# Substitutions in a minibinder against a bacterial pyruvate dehydrogenase subunit

The target is the dihydrolipoyllysine-residue acetyltransferase component of a bacterial pyruvate dehydrogenase complex.

Target sequence: MMVTVKLPKLGELAEMAVLLEWRCAPGDVVVEGQALAEMETDKVTTDLPSPVAGKVVELLAGIDDEMTVGDPLLRIDTA

Starting binder sequence: STPEEKAERMRRSIEIEKGMKDYEAQIKIYEKYLDKLDRVEAEGEDYDEEEFEDLKNTIRERIEELKAMQ

In silico complex, binder last:
Amino acid sequence: MMVTVKLPKLGELAEMAVLLEWRCAPGDVVVEGQALAEMETDKVTTDLPSPVAGKVVELLAGIDDEMTVGDPLLRIDTA
Amino acid sequence: STPEEKAERMRRSIEIEKGMKDYEAQIKIYEKYLDKLDRVEAEGEDYDEEEFEDLKNTIRERIEELKAMQ
Repeated sequence: MMVTVKLPKLGELAEMAVLLEWRCAPGDVVVEGQALAEMETDKVTTDLPSPVAGKVVELLAGIDDEMTVGDPLLRIDTA
Repeated sequence: STPEEKAERMRRSIEIEKGMKDYEAQIKIYEKYLDKLDRVEAEGEDYDEEEFEDLKNTIRERIEELKAMQ
């Protein structure tokens, strides 16, 4: 099953974030809660946690992209 | 983050992004990297001109590779 991981609300007032760095690559196997990327909001740097366990299939954004809650970041195959 | 930190993050990201299967999407990401580097240069911050030019050339060569693979 393919899951598109979208930017969640990372803080109470964080509507936007910048993708700073990937912490996974296509082909990687990840577990639920694993840090997939480093994100920056106006106040803090925080990790993007994986919502599911699975295999990273595709990256959908580049670093330093300015992103809004709901924007797609990567695709994970949960099978 | 400093211009050098941004360049280092881009270099690491390019190695990861080589695993992407959608070559057109990869090209668009790299075109944005070139634009972002141009903005850093235009903003007047001190940066290593040789390292930035080397990085831009790396990105341009990768874009050409991806276009040739399509």

All structures and effects on binding here are computational predictions, and none has been measured.

## The binder's first and second helices

The first variant changes binder tyrosine 30 to leucine, and the predicted result is a gain in binding over the starting design. Neither side chain at this helix 2 position makes steady contact with the target, so the interface does not explain the gain. Leucine favors helices and may suit the binder's own fold. This variant becomes the parent, the design on which further substitutions are made.

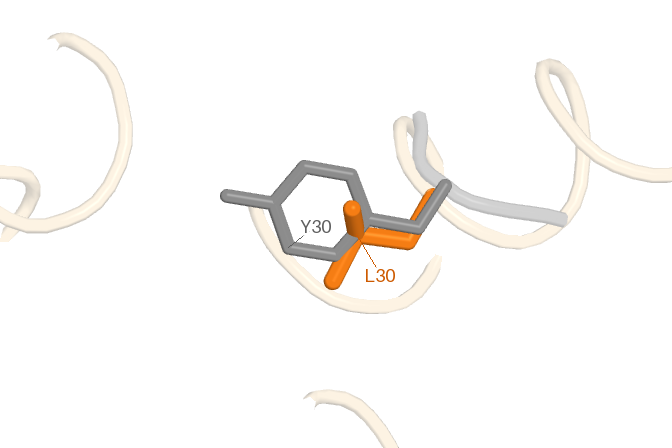
Tyrosine 30 to leucine, with the old side chain gray and the new one orange; target residues, blue in the close-ups, are too distant to appear here. Throughout, dashed lines are the polar contacts of just the one model drawn; only those that persist from model to model count as bonds in the text.

For binder isoleucine 16 to threonine, we'd expect much weaker binding than the parent's. In the parent, Ile16 reaches from helix 1 to pack against target Trp22 and Ala25, while the variant cannot be placed confidently on the target. Threonine keeps the branched shape but is smaller and polar, so it probably covers this hydrophobic patch poorly. Ile16 stays.

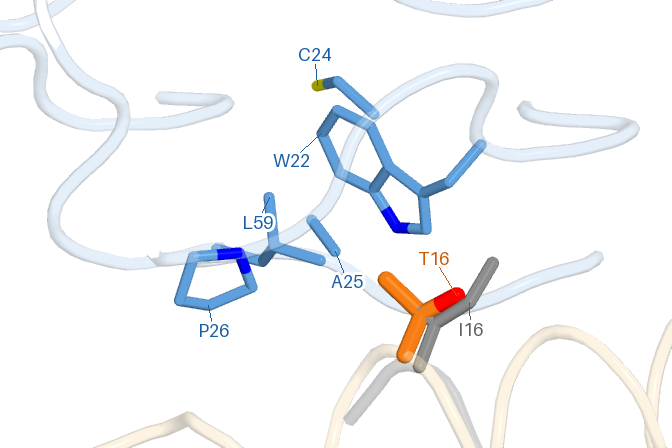
Isoleucine 16 to threonine, with target Trp22, Cys24, Ala25, Pro26 and Leu59.

With binder lysine 6 to arginine, arginine 11 to leucine, valine 40 to isoleucine and glutamate 45 to glutamine together, the modelled interaction is strengthened. Arg6 keeps the salt bridge that lysine made with target Asp64, and the other three positions have no steady target contact before or after.

Nearby, binder Met10 gains packing against target Asp64. Binder Arg9 loses its salt bridge to that residue and its hydrogen bond to the backbone of target Leu20, and binder Ile29 loses contact with target Gly62. These mixed shifts offer no clear explanation, and no single substitution can be credited. All four carry forward into the new parent.

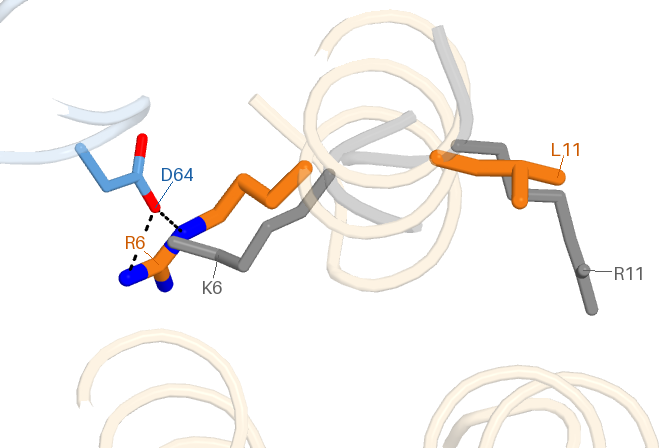
Lysine 6 to arginine and arginine 11 to leucine, with target Asp64.

Changing binder methionine 10 to isoleucine severely compromises predicted affinity. The parent's Met10, in helix 1, lies against target Ile63 and Asp64, but no reliable binding arrangement emerges with isoleucine. Both residues are hydrophobic, which suggests that shape matters: a long, flexible methionine may settle where a branched side chain cannot. Met10 is retained.

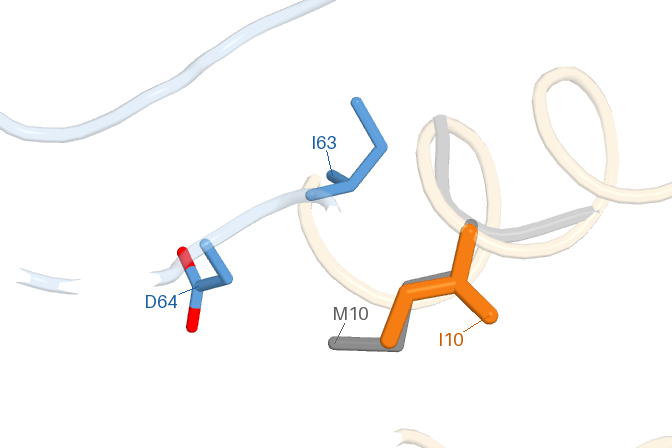
Methionine 10 to isoleucine, with target Ile63 and Asp64.

## The loop at target Glu58 and its flanking helices

The binder carrying methionine 20 to alanine, lysine 21 to aspartate, isoleucine 29 to methionine and tyrosine 33 to arginine is predicted to bind far more loosely. In the parent's loop, Met20 packs on target Glu58 and Leu59, and the Lys21 backbone hydrogen-bonds to that glutamate. From helix 2, Ile29 touches target Ala61, while Tyr33 rests on target Gly62 and Ile63 and hydrogen-bonds to the latter's backbone.

The variant's placement is uncertain. Lost packing or a new negative charge near target Glu58 could contribute, but the effects cannot be separated. The parent is kept.

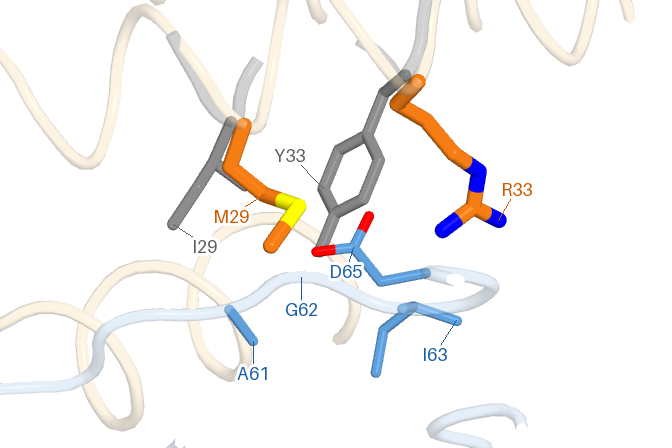
Tyrosine 33 to arginine and isoleucine 29 to methionine, laid onto the parent's pose, with target Ala61, Gly62, Ile63 and Asp65.

With binder aspartate 22 to asparagine, binding is expected to be about as tight as the parent's. This loop aspartate hydrogen-bonds to target Glu58 through its backbone, but also puts two negative charges close together. Asparagine removes the repulsion and still hydrogen-bonds to the glutamate. However, binder Met20 and Lys21 both lose their contacts with that residue, which may cancel the benefit. The substitution is not adopted.

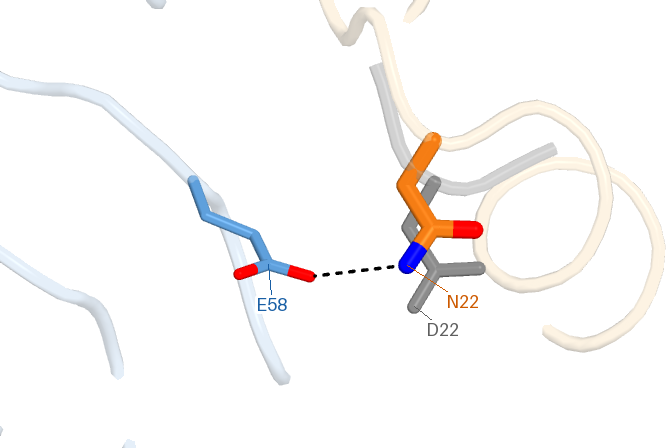
Aspartate 22 to asparagine, with target Glu58.

For binder isoleucine 14 to valine, the computed result is near parity with the parent. Neither residue at this helix 1 position engages the target steadily, so trimming one carbon plausibly leaves the interface undisturbed. The parent keeps Ile14.

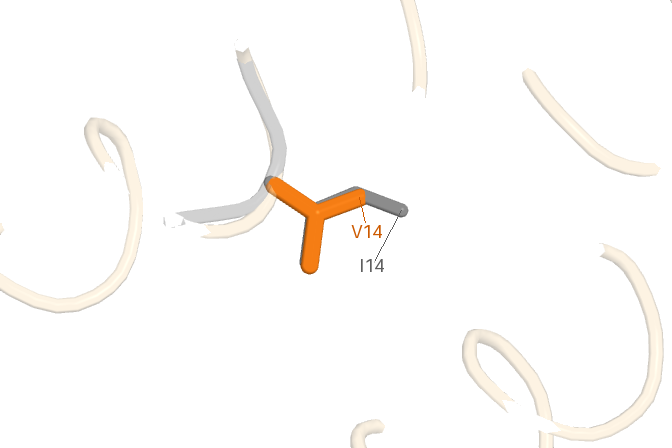
Isoleucine 14 to valine, with no target residue near enough to draw.

For the variant combining binder arginine 6 to histidine, isoleucine 16 to tyrosine, methionine 20 to histidine and lysine 36 to asparagine, we'd expect much weaker binding. The parent's Lys36, in helix 2, hydrogen-bonds to the backbone of target Ile63, packs on target Asp64 and forms a salt bridge with target Asp65. Asparagine is shorter and neutral, and histidine at binder position 6 is also mostly uncharged, so both salt bridges to these aspartates are at risk. Rings at binder positions 16 and 20 may also fit poorly where aliphatic chains packed. The model settles on no dependable complex, the cause remains unassigned, and the parent stands.

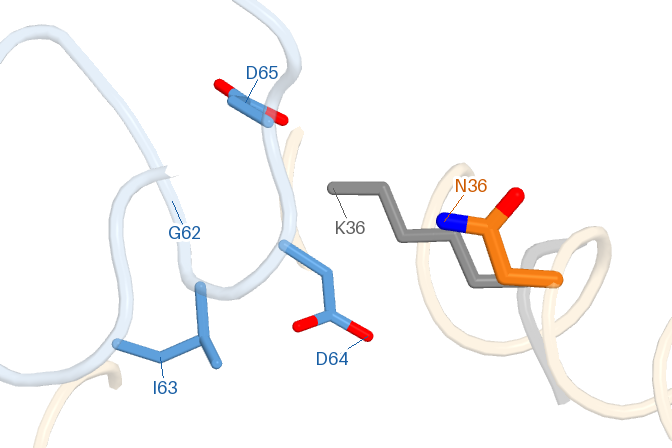
Lysine 36 to asparagine, laid onto the parent's pose, with target Gly62, Ile63, Asp64 and Asp65.

With binder glutamate 17 to methionine, the modelled interaction is essentially preserved. Glu17, in helix 1, only grazes target Leu59 and Gly62, and methionine just brushes the leucine. The added hydrophobic surface apparently finds little to pack against, and the negative charge seems dispensable. Glu17 stays in the parent.

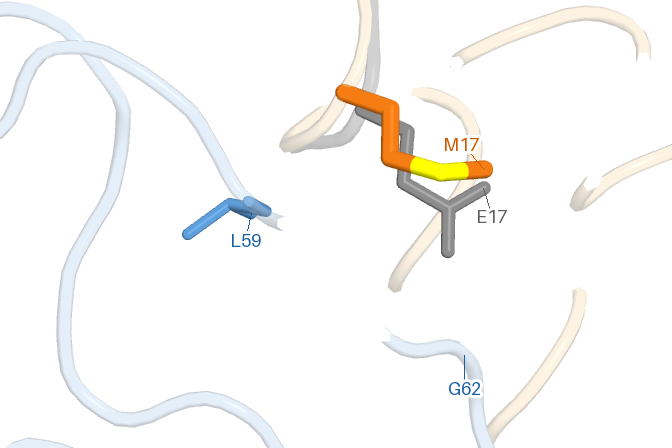
Glutamate 17 to methionine, with target Leu59 and Gly62.

## Around target Ile63 and Asp64

Changing binder arginine 9 to phenylalanine, methionine 10 to tyrosine, arginine 12 to isoleucine and lysine 21 to arginine sharply lowers predicted affinity. In the parent, Arg9 packs on target Leu20 and Arg12 forms a salt bridge with target Glu21. Isoleucine cannot make that bridge, and two adjacent aromatic rings may crowd helix 1 against the target. Arginine at binder position 21 could in principle keep the backbone bond to target Glu58, but the variant's structure is too uncertain to tell. None of the four is kept.

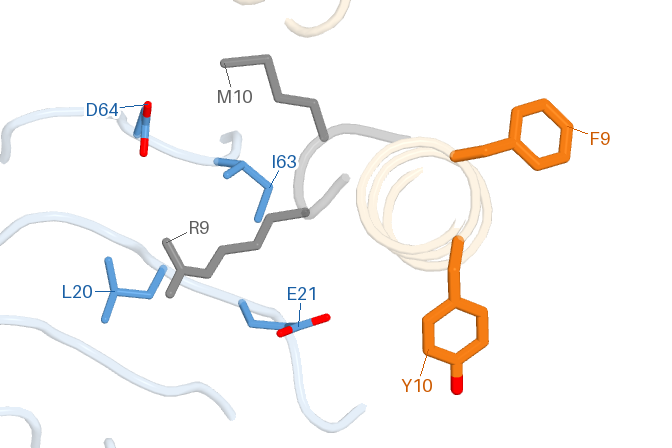
Methionine 10 to tyrosine and arginine 9 to phenylalanine, laid onto the parent's pose, with target Leu20, Glu21, Ile63 and Asp64.

The binder with arginine 6 to lysine, methionine 10 to leucine, arginine 12 to asparagine and glutamate 50 to aspartate is computed to bind far more loosely. No trustworthy interface is obtained. Lysine at position 6 already paired with target Asp64 in the starting design, and binder Glu50, in helix 3, has no steady target contact. Suspicion therefore falls on branching at position 10 and the loss of the charge that paired with target Glu21, though neither is isolated here. The parent is unchanged.

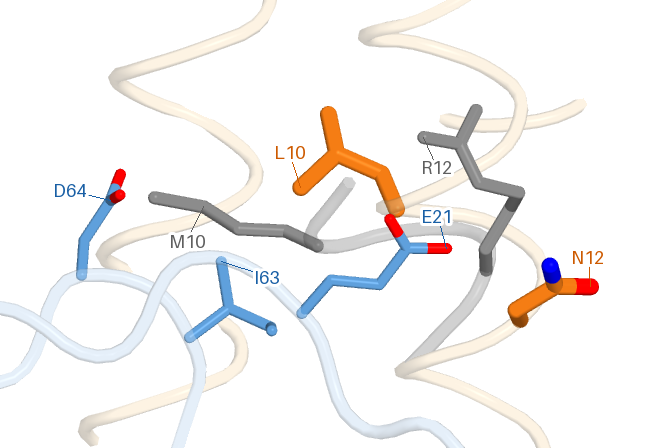
Methionine 10 to leucine and arginine 12 to asparagine, with target Glu21, Ile63 and Asp64.

With binder tyrosine 33 to leucine, binding is expected to be much less tight. Tyrosine lays its ring against target Gly62 and Ile63 and hydrogen-bonds to the Ile63 backbone. Leucine has neither the flat ring nor the hydroxyl, and either absence could explain why the variant finds no convincing position on the target. Tyr33 stays.

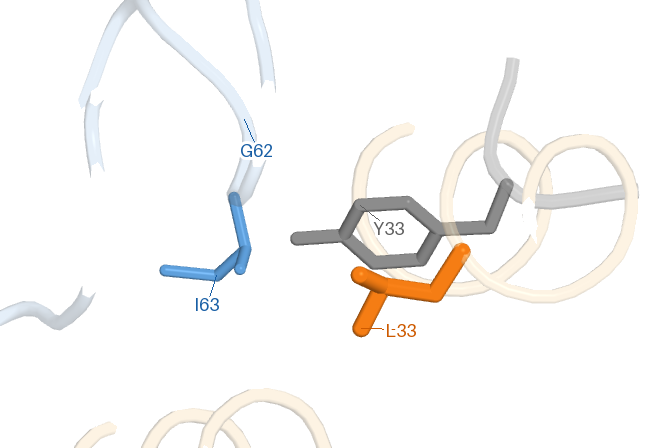
Tyrosine 33 to leucine, with target Gly62 and Ile63.

For binder tyrosine 33 to phenylalanine, the predicted result is a large loss relative to the parent. The ring survives and only the hydroxyl is removed, yet the bound arrangement is again doubtful. Together with the leucine variant, this suggests that hydrophobic packing alone is insufficient and that the hydrogen bond to the target Ile63 backbone helps anchor helix 2. The parent retains tyrosine.

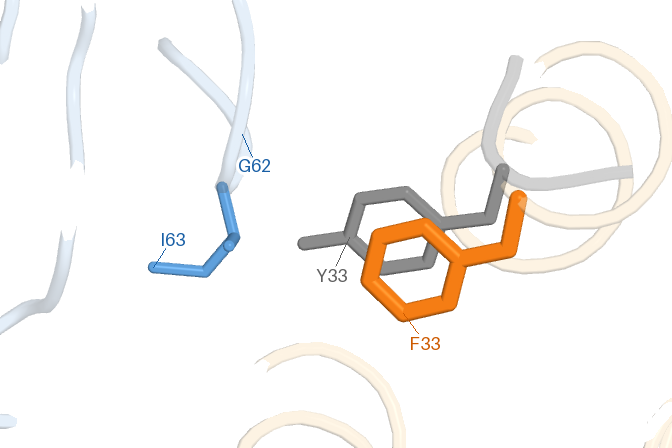
Tyrosine 33 to phenylalanine, with target Gly62 and Ile63.

For binder arginine 9 to isoleucine, methionine 10 to glutamate, isoleucine 29 to phenylalanine and tyrosine 33 to histidine together, we'd expect far weaker binding. These positions cover target Leu20, Ala61 and Gly62 through Asp64 in the parent, and the variant gives no reliable contacts to compare. Glutamate would bring a negative charge beside target Asp64, while histidine may be too short to reproduce tyrosine's hydrogen bond. Both ideas fit the single substitutions at those positions, but the other two changes may contribute. The set is dropped.

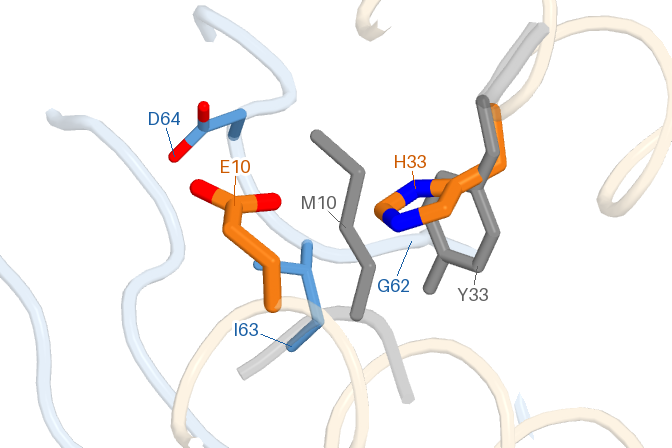
Methionine 10 to glutamate and tyrosine 33 to histidine, laid onto the parent's pose, with target Gly62, Ile63 and Asp64.

## Charged and peripheral positions

With binder glutamate 17 to lysine, the modelled interaction is greatly weakened. The variant cannot be positioned with confidence, and the glutamate's slight contacts with target Leu59 and Gly62 do not explain why. Since methionine is tolerated, losing the negative charge is unlikely to be the whole cause. A positive charge may sit badly beside this largely nonpolar surface or disturb the binder itself. Glu17 remains.

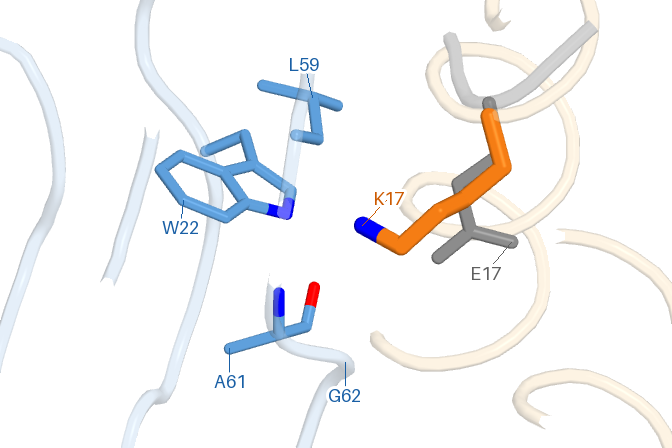
Glutamate 17 to lysine, laid onto the parent's pose, with target Trp22, Leu59, Ala61 and Gly62.

Changing binder arginine 6 to leucine, methionine 20 to valine, lysine 21 to glycine and lysine 36 to glutamate heavily compromises predicted affinity. No credible complex emerges. Leucine cannot form a salt bridge with target Asp64, and glutamate would face target Asp65 with a like charge. In the binder's loop, valine shortens the side chain that reached target Leu59, and glycine may loosen the backbone that bonds to target Glu58. Their separate effects are unknown, and none is carried forward.

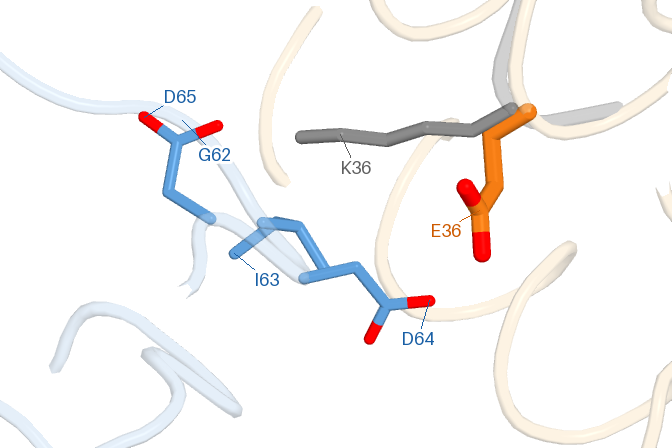
Lysine 36 to glutamate, laid onto the parent's pose, with target Gly62, Ile63, Asp64 and Asp65.

## What the target wants from a binder

The best design overall combines tyrosine 30 to leucine with lysine 6 to arginine, arginine 11 to leucine, valine 40 to isoleucine and glutamate 45 to glutamine. It has a confidently modelled interface and is predicted to bind better than the start, although only position 6 among these touches the target steadily.

Final binder sequence: STPEERAERMLRSIEIEKGMKDYEAQIKILEKYLDKLDRIEAEGQDYDEEEFEDLKNTIRERIEELKAMQ

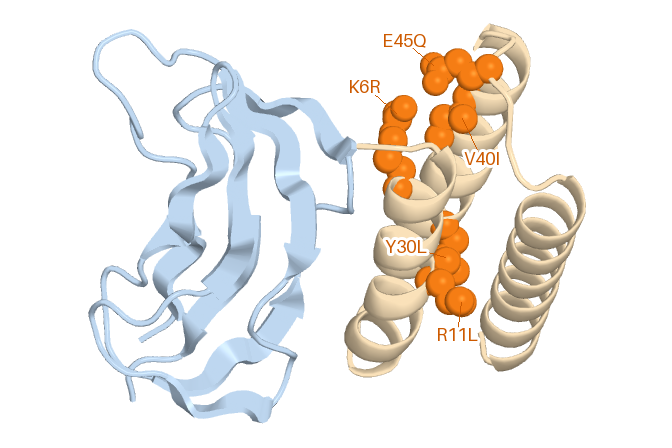
The whole final complex, with the target pale blue, the binder pale orange and side chains that differ from the start as orange spheres.

The predictions most clearly favor three binder residues, each tested by single substitution. Position 33 favors tyrosine, with its ring on target Gly62 and Ile63 and its hydroxyl available to the backbone. Position 10 favors flexible, unbranched methionine against target Ile63 and Asp64. Position 16 favors hydrophobic isoleucine against target Trp22 and Ala25.

Around these, the models favor positive side chains at binder positions 6, 12 and 36, paired with target Asp64, Glu21 and Asp65 respectively. They also retain binder Met20 on target Glu58 and Leu59, loop backbone bonds to that glutamate, and packing by binder Arg9, Ser13 and Ile29 on target Leu20, Ile63 and Ala61 respectively. This evidence is weaker, since these positions change only in groups or, for Ser13, not at all.

In the binder, valine at 14, methionine at 17 and asparagine at 22 are each tolerated without predicted gain. The predictions argue against lysine at 17, threonine at 16, branching at 10 and removing the hydroxyl at 33, and more tentatively against stripping the positive charges that face the target's acidic residues.